Nanobody recognition of a Prevotella phosphohydrolase

A tyrosine on one helix of the target offers a binder both an aromatic ring to rest against and a partner for hydrogen bonds. The target is a metal dependent phosphohydrolase from Prevotella, possibly a single domain of it, and the binder is a nanobody. All structures and binding outcomes described here are predicted by computation, and none has been measured.

Target sequence: MINLNELREKATQIAIKVHKGQVDKGGHDYIYHPLRVEAKSNSFEEKIVALLHDTVEDGGIAAEYLLMLGFPQNIVNTVLAVSRREEEDYFDFIQRCKENPIGRVVKICDLEDNMDITRLNELTEKDIN

Starting nanobody: EVQLVESGGGLVQPGRSLTLSCAASGFNISGAAMGWYRQAPGKQRELVAAILYEITNYADSVKGRFTISRDNAKNSIYLQMNSLRPEDTALYYCALVPSGGRRRAGLAETYWGQGTQVTVSS

The two are predicted to dock like this:
């Protein structure tokens, strides 16, 4: 039986390792972004995706890693759906996120965190785009 | 070129132990997901154990008996197999999924070794 809380804890460990040494646009440790996005979400599946949502895009791991580590296919598919591809049109990417029920929630939480003005002091217009 | 060389297989009696090794060359395994898969005759290949950094995953059938480990200095992974059963008889493959796949959508090629045979029989 899949224990979603155990998977959430594993996702936290992965995110910590993958984002080690990375900083956000405000100069703070990047790991706090997925932690805040996870805190804004409700279901365990949403929280797992929130913790992992930048590990493919910014963390350099393949989504197939997550299958090997025991994450169910639907979670891995959602992480892929919310990971922007190289040279992808932004609006095509957003449409893909909207079409995934879990991904839509996570992307909304992600955008809300990215728009926090206390962290975006100098680059607000770039961050909104 | 990425190469994976498995060793340590053999014929053992039930209840005994074996340690499998997989040495990688042509790729630094730090940050890569690696694992052991097995395939018994007439069956599909199945994941046995995987490791990424210190984070592990095991098939239910081997939990508590098998332990995967990694030595970055030797660019190798290991599988300690304890309390072996006839059902563990299979060809064991090392697998590597490189970090930083070509696209952010996770399109990464899996590299496979040639395999090492484990036979558990009285």
């Amino acid at each position: 039986m899949i224990n979603l809380n155990e998977l959430r804890e594993k996702a936290t460990q992965i995110a910590i390792k993958v984002h080690k040494g990375q900083v956000d646009k405000g100069g703070h440790d990047y790991i706090y972004h997925p932690l805040r996005v996870e805190a804004k979400s409700n279901s365990f599946e949403e929280k797992i995706v929130a913790l992992l949502h930048d590990t493919v895009e910014d963390g350099g791991i393949a989504a197939e890693y997550l299958l090997m580590l025991g994450f169910p296919q639907n979670i891995v598919n959602t992480v892929l759906a919310v990971s922007r591809r190289e040279e992808e049109d932004y609006f095509d990417f957003i449409q893909r996120c909207k079409e995934n029920p879990i991904g839509r929630v996570v992307k909304i939480c992600d955008l809300e965190d990215n728009m926090d003005i206390t962290r975006l002091n100098e680059l607000t217009e770039k961050d909104i785009n | 070129e990425v190469q994976l060389v498995e060793s340590g297989g053999g014929l053992v009696q039930p209840g005994r132990s074996l340690t499998l090794s997989c040495a990688a060359s042509g790729f630094n395994i730090s940050g890569a997901a690696m694992g052991w898969y097995r395939q018994a005759p007439g069956k599909q290949r199945e994941l046995v154990a995987a490791i990424l950094y210190e984070i592990t995953n095991y098939a239910d059938s081997v939990k508590g008996r098998f332990t995967i480990s990694r030595d970055n200095a030797k660019n190798s992974i290991y599988l300690q197999m304890n309390s072996l059963r006839p059902e563990d008889t299979a060809l064991y493959y090392c697998a590597l999924v490189p970090s930083g796949g070509r696209r952010r959508a996770g399109l990464a090629e899996t590299y496979w070794g040639q395999g090492t045979q484990v036979t558990v029989s009285s």

Numbering runs sequentially along each chain and follows no antibody scheme. The tyrosine is target Tyr65, and all three binding loops, CDR1, CDR2 and CDR3, meet it. Each mutant is made from and compared with the template, the best design so far.

Changing glutamate 54 to aspartate in CDR2 gives a better predicted binder. Both acids form a salt bridge with target Lys17, and the backbone of binder Gly31 gains a hydrogen bond to target Tyr65. The shorter side chain may hold the charge pair with less freedom to lose. Asp54 enters the template.

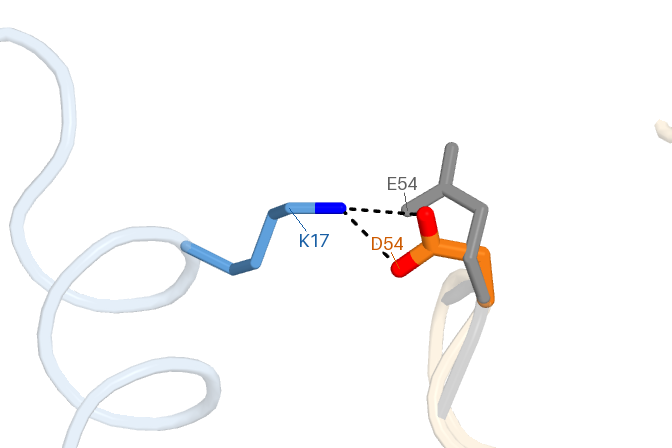
Glutamate 54 to aspartate beside target Lys17, with the old side chain gray, the new one orange and the target blue. Only one of the repeated predictions is pictured each time, with dashes for its possible hydrogen bonds; only those that persist from model to model count as bonds in the text.

With threonine 56 to phenylalanine in CDR2 and valine 97 to leucine in CDR3, the nanobody is predicted to bind more weakly. Position 56 keeps its backbone hydrogen bond to target Lys10, and position 97 keeps its contacts with target Glu64 and Tyr65. Binder Tyr37 gains contact with target Met68 while binder Gly31 loses its bond, but these shifts do not clearly explain the decline.

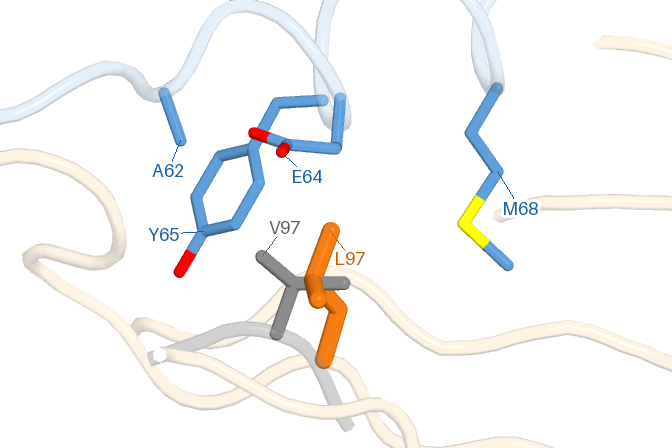
Valine 97 to leucine among target Ala62, Glu64, Tyr65 and Met68.

Tyrosine 53 to arginine in CDR2, together with serine 99 to lysine in CDR3, makes a far poorer predicted binder. In the template, Tyr53 lies against target Lys17 and the Ser99 backbone bonds to target Tyr65. The mutant cannot be placed reliably on the target. Repulsion between Arg53 and that lysine is plausible, though either edit could be responsible.

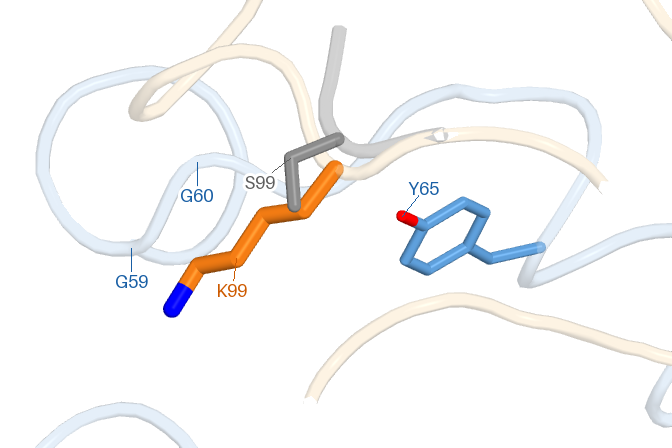
Serine 99 to lysine, overlaid on the template's pose, near target Gly59, Gly60 and Tyr65.

When isoleucine 55 to histidine in CDR2 accompanies glycine 101 to tryptophan in CDR3, the modelled interface deteriorates sharply. Ile55 nestles among target Lys10, Gln13, Ile14 and Leu69, whereas Gly101 only grazes target Gly60. No dependable arrangement emerges for the mutant. A polar ring may suit the first site badly, or the loop may not accommodate tryptophan.

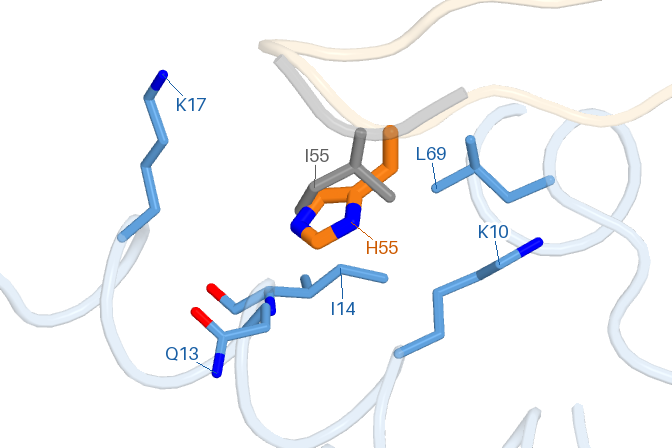
Isoleucine 55 to histidine among target Lys10, Gln13, Ile14, Lys17 and Leu69.

Asparagine 57 to tyrosine, in CDR2, is predicted to diminish binding greatly. The asparagine hydrogen bonds to the backbone of target Met68 and rests on Leu69. Tyrosine touches target Leu69 and Gly70 but gives up the bond, which suggests that extra surface cannot replace a well-placed amide.

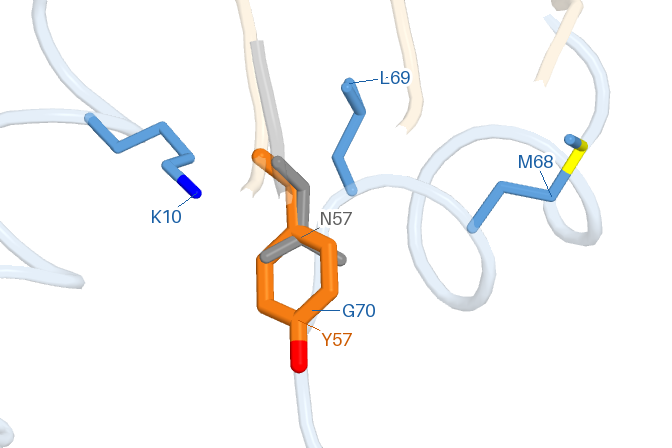
Asparagine 57 to tyrosine beside target Met68, Leu69 and Gly70.

Leucine 107 to lysine in CDR3 leaves predicted binding about the same. Either side chain merely brushes target Glu64, so the new positive charge finds no salt bridge. The template keeps leucine.

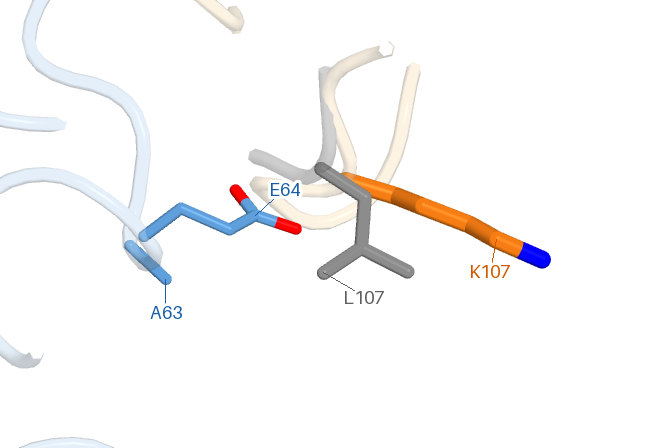
Leucine 107 to lysine near target Ala63 and Glu64.

A mutant pairing tyrosine 53 to phenylalanine with isoleucine 55 to valine is predicted to bind about as well as the template. Phe53 keeps target Lys17 and adds Val18 and Ile61, while the smaller Val55 loses target Ile14. The bond from binder Gly31 also disappears. Gains and losses may balance, and neither edit is kept.

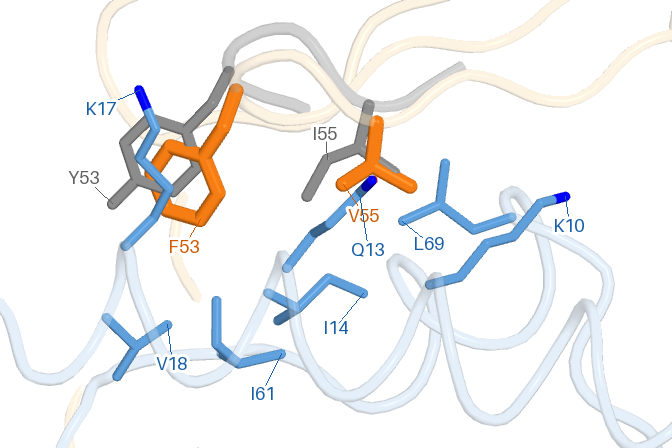
Tyrosine 53 to phenylalanine and isoleucine 55 to valine, with target residues including Ile14, Lys17, Val18 and Ile61.

Isoleucine 55 to leucine yields a poorer predicted binder. Leucine retains target Gln13 and Ile14 but lets go of Lys10 and Leu69. Since the two isomers are the same size, shape is the likely cause: isoleucine, like valine, branches next to the backbone, and leucine branches one carbon farther out.

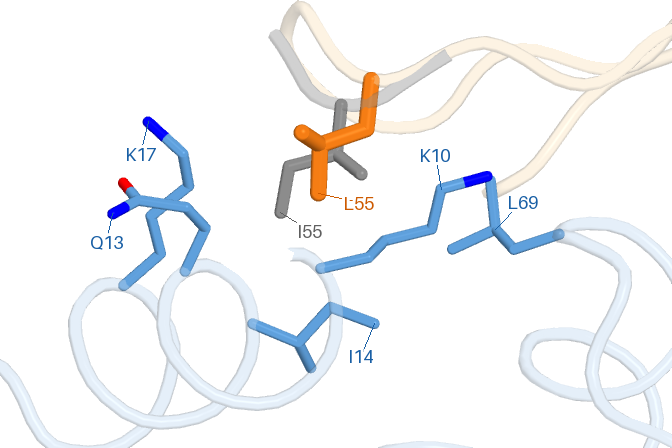
Isoleucine 55 to leucine among target Lys10, Gln13, Ile14, Lys17 and Leu69.

In CDR1, alanine 32 to serine is predicted to boost binding. Both residues make only faint contact with target Tyr65, and the mutant loses the backbone hydrogen bonds from binder Gly31 to target Tyr65 and from binder Gly100 to target Gly60. These contacts do not account for the gain. Ser32 joins Asp54 in the template.

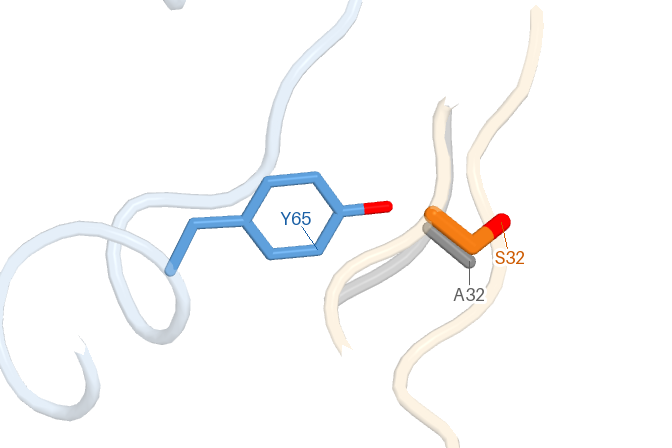
Alanine 32 to serine beside target Tyr65.

Next door, glycine 31 to lysine makes no appreciable difference to predicted binding. The position stays at the fringe of target Tyr65, although binder Gly100 recovers its bond to target Gly60. The edit is set aside.

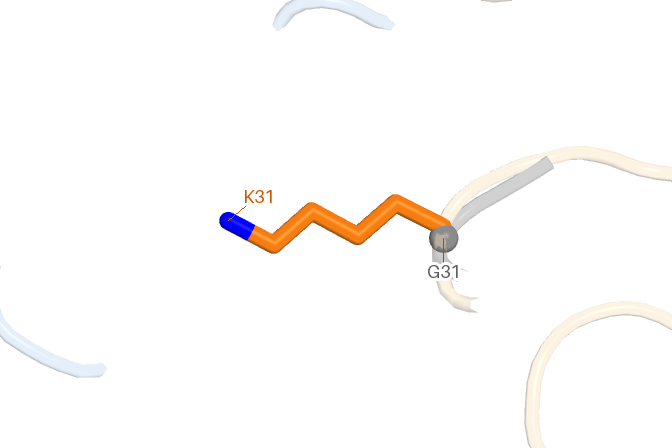
Glycine 31 to lysine, with no target residue near enough to be drawn.

Arginine 103 to glutamate in CDR3 gives a comparable predicted binder and is not adopted here. Arginine skims target Gly60, Ile61 and Ala62, and glutamate has no lasting partner. So loose an attachment probably explains why reversing the charge matters little.

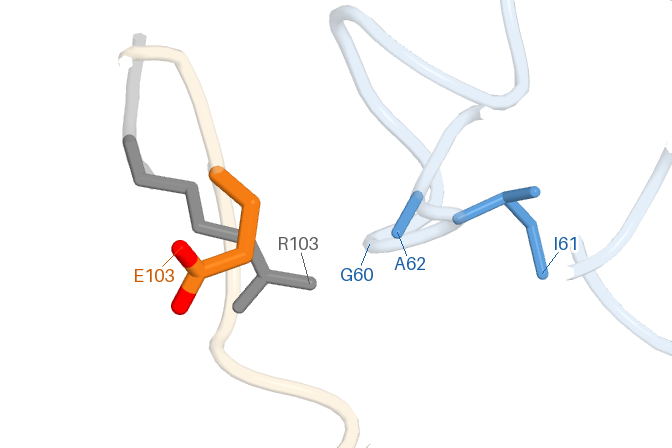
Arginine 103 to glutamate near target Gly60, Ile61 and Ala62.

After glycine 106 to leucine, also in CDR3, predicted binding holds level. Glycine's main-chain hydrogen bond with target Ala63 gives way to glancing contacts with target Val56 and Ala63. That bond appears dispensable, and the template is unchanged.

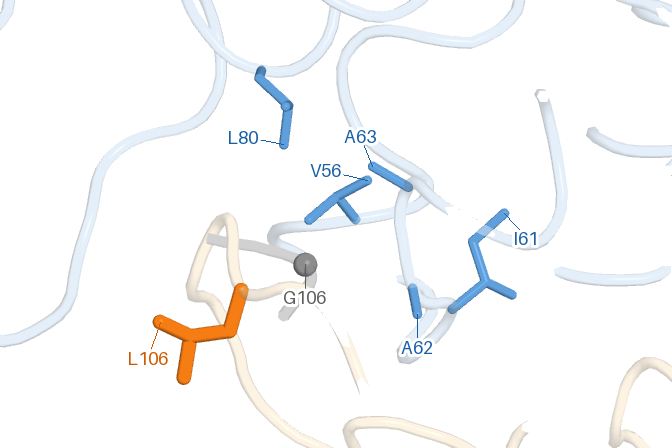
Glycine 106 to leucine near target Val56, Ile61, Ala62, Ala63 and Leu80.

Combining proline 98 to valine with arginine 103 to glutamate, both in CDR3, produces a mutant predicted to bind far more tightly. Position 98 trades a backbone hydrogen bond to target Tyr65 for a light touch, Glu103 just reaches target Glu86, and binder Ala105 settles against target Arg85. Because Glu103 alone is neutral on this template, the gain points to Val98, by itself or in concert with it. Removing the proline ring may let the loop lie differently. Both edits pass into the template.

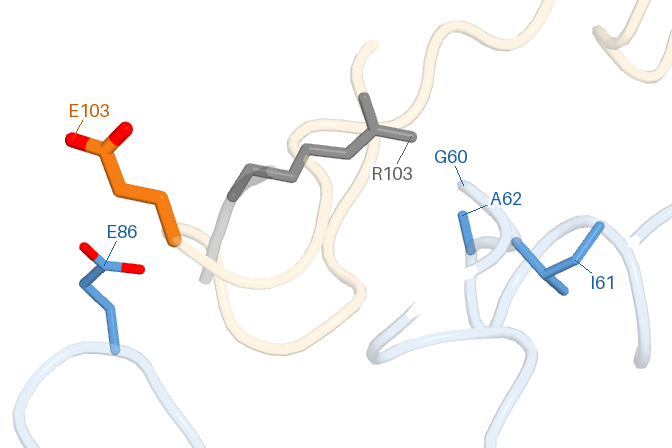
Arginine 103 to glutamate in the double mutant, with target Gly60, Ile61, Ala62 and Glu86.

With asparagine 57 to leucine, the modelled interface deteriorates. Leucine still meets target Leu69, but its side chain cannot bond to the backbone of target Met68, and binder Ile55 loses its own contact with Leu69. As with tyrosine, the missing hydrogen bond is the likely cost.

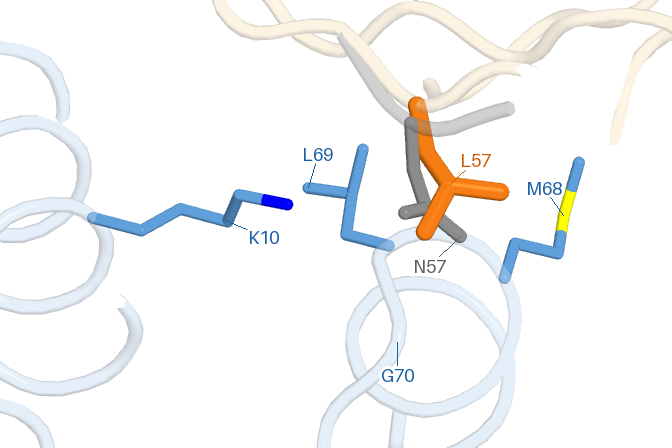
Asparagine 57 to leucine beside target Met68, Leu69 and Gly70.

Isoleucine 55 to valine, now on its own, is predicted to bind much as the template does and is not kept. Valine preserves the contacts with target Lys10, Gln13, Ile14 and Leu69, consistent with a preference for early branching. Binder Leu52 reaches target Ile14 and binder Asn57 bonds to target Lys10, while binder Glu103 approaches the like charge of target Glu86.

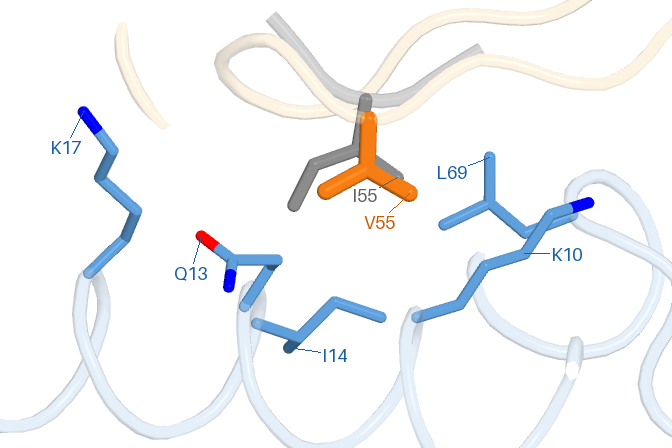
Isoleucine 55 to valine among target Lys10, Gln13, Ile14, Lys17 and Leu69.

Glycine 31 to asparagine in CDR1 and arginine 104 to glycine in CDR3 together have little effect on predicted binding. Position 31 remains marginal to target Tyr65, and position 104 has no stable partner before or after. Neither edit is carried forward.

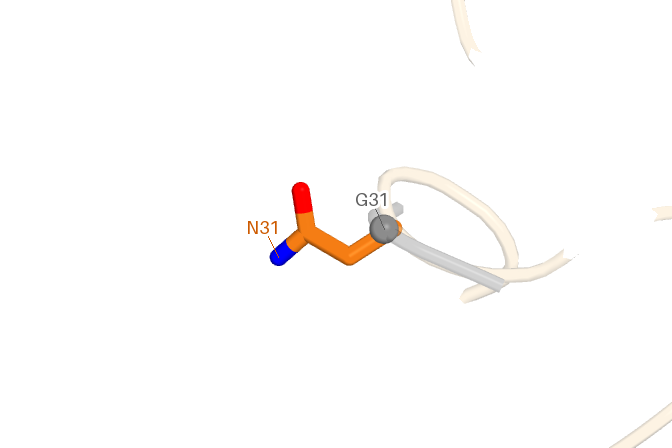
Glycine 31 to asparagine, with no target residue within drawing range.

Leucine 52 to lysine in CDR2, made alongside glycine 106 to glutamate in CDR3, is predicted to diminish binding severely. Lys52 keeps target Tyr65 but loses Leu69, and Glu106 loses the bond to target Ala63. Binder Val97 and Ser99 also forfeit their bonds to target Tyr65, and binder Ala33 leaves target Met68. Since position 106 tolerates leucine in an earlier template, suspicion falls on a charge entering the hydrophobic site at 52, although the glutamate may contribute.

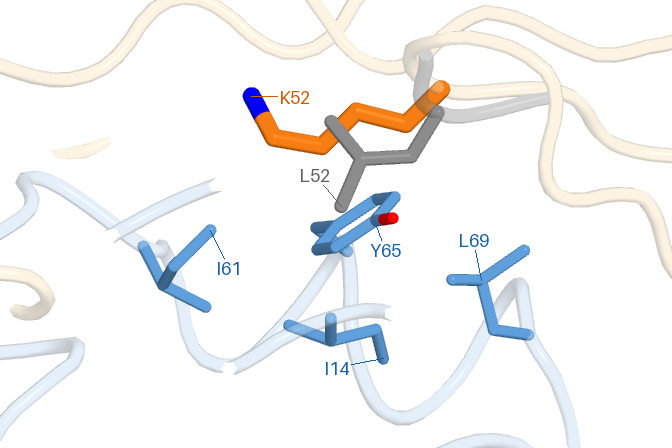
Leucine 52 to lysine among target Ile14, Ile61, Tyr65 and Leu69.

Alanine 50 to valine in CDR2 is neither a better nor a poorer predicted binder, so alanine stays. Valine extends the contact with target Met68 to Leu69, and binder Tyr37 also reaches Met68. In exchange, binder Ala33 and Ile55 lose target Met68 and Leu69 respectively. The added bulk seems only to redistribute the packing.

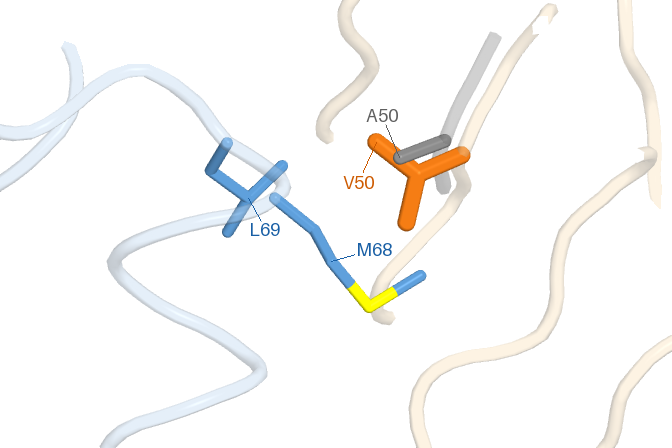
Alanine 50 to valine beside target Met68 and Leu69.

The best design overall carries Ser32, Asp54, Val98 and Glu103, and it is a far better predicted binder than the starting nanobody. In its confidently modelled interface, binder Ser32 hydrogen bonds to target Tyr65, and binder Arg102 lies against target Glu57 and forms a salt bridge with target Glu86.

Final sequence: EVQLVESGGGLVQPGRSLTLSCAASGFNISGSAMGWYRQAPGKQRELVAAILYDITNYADSVKGRFTISRDNAKNSIYLQMNSLRPEDTALYYCALVVSGGRERAGLAETYWGQGTQVTVSS

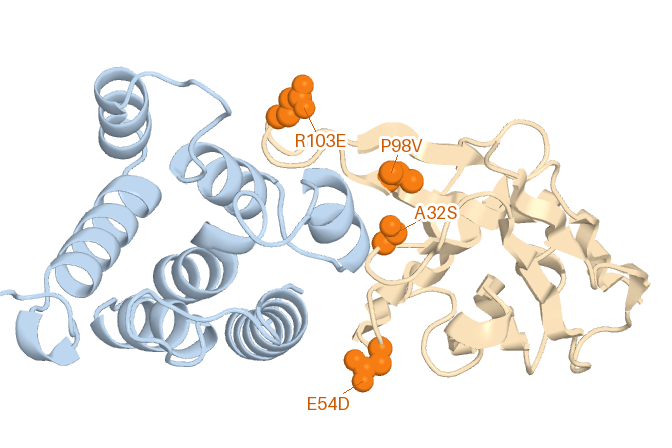
The whole final complex, with the target pale blue, the binder pale orange and the side chains that differ from the start as orange spheres.

The predictions favor a binder that covers target Tyr65, Met68 and Leu69 with aliphatic side chains, here Ala33, Leu47, Ala50, Leu52 and Val97, and offers the tyrosine hydrogen bonds from Ser32 and the CDR3 backbone. In CDR2 they favor asparagine at 57 to bond with the target's main chain, isoleucine or valine at 55, and aspartate at 54 with an aromatic ring at 53 to meet target Lys17. In CDR3 they favor valine over proline at 98, at least in company with Glu103.

They disfavor leucine at 55 and leucine or tyrosine at 57. Positive charge at 52, 53 or 99, histidine at 55, larger residues at 56, 97 or 101, and glutamate at 106 also deserve caution, though that evidence comes only from paired edits. Binder positions 31, 104 and 107 lie at the margin, where the substitutions tried change predicted binding very little.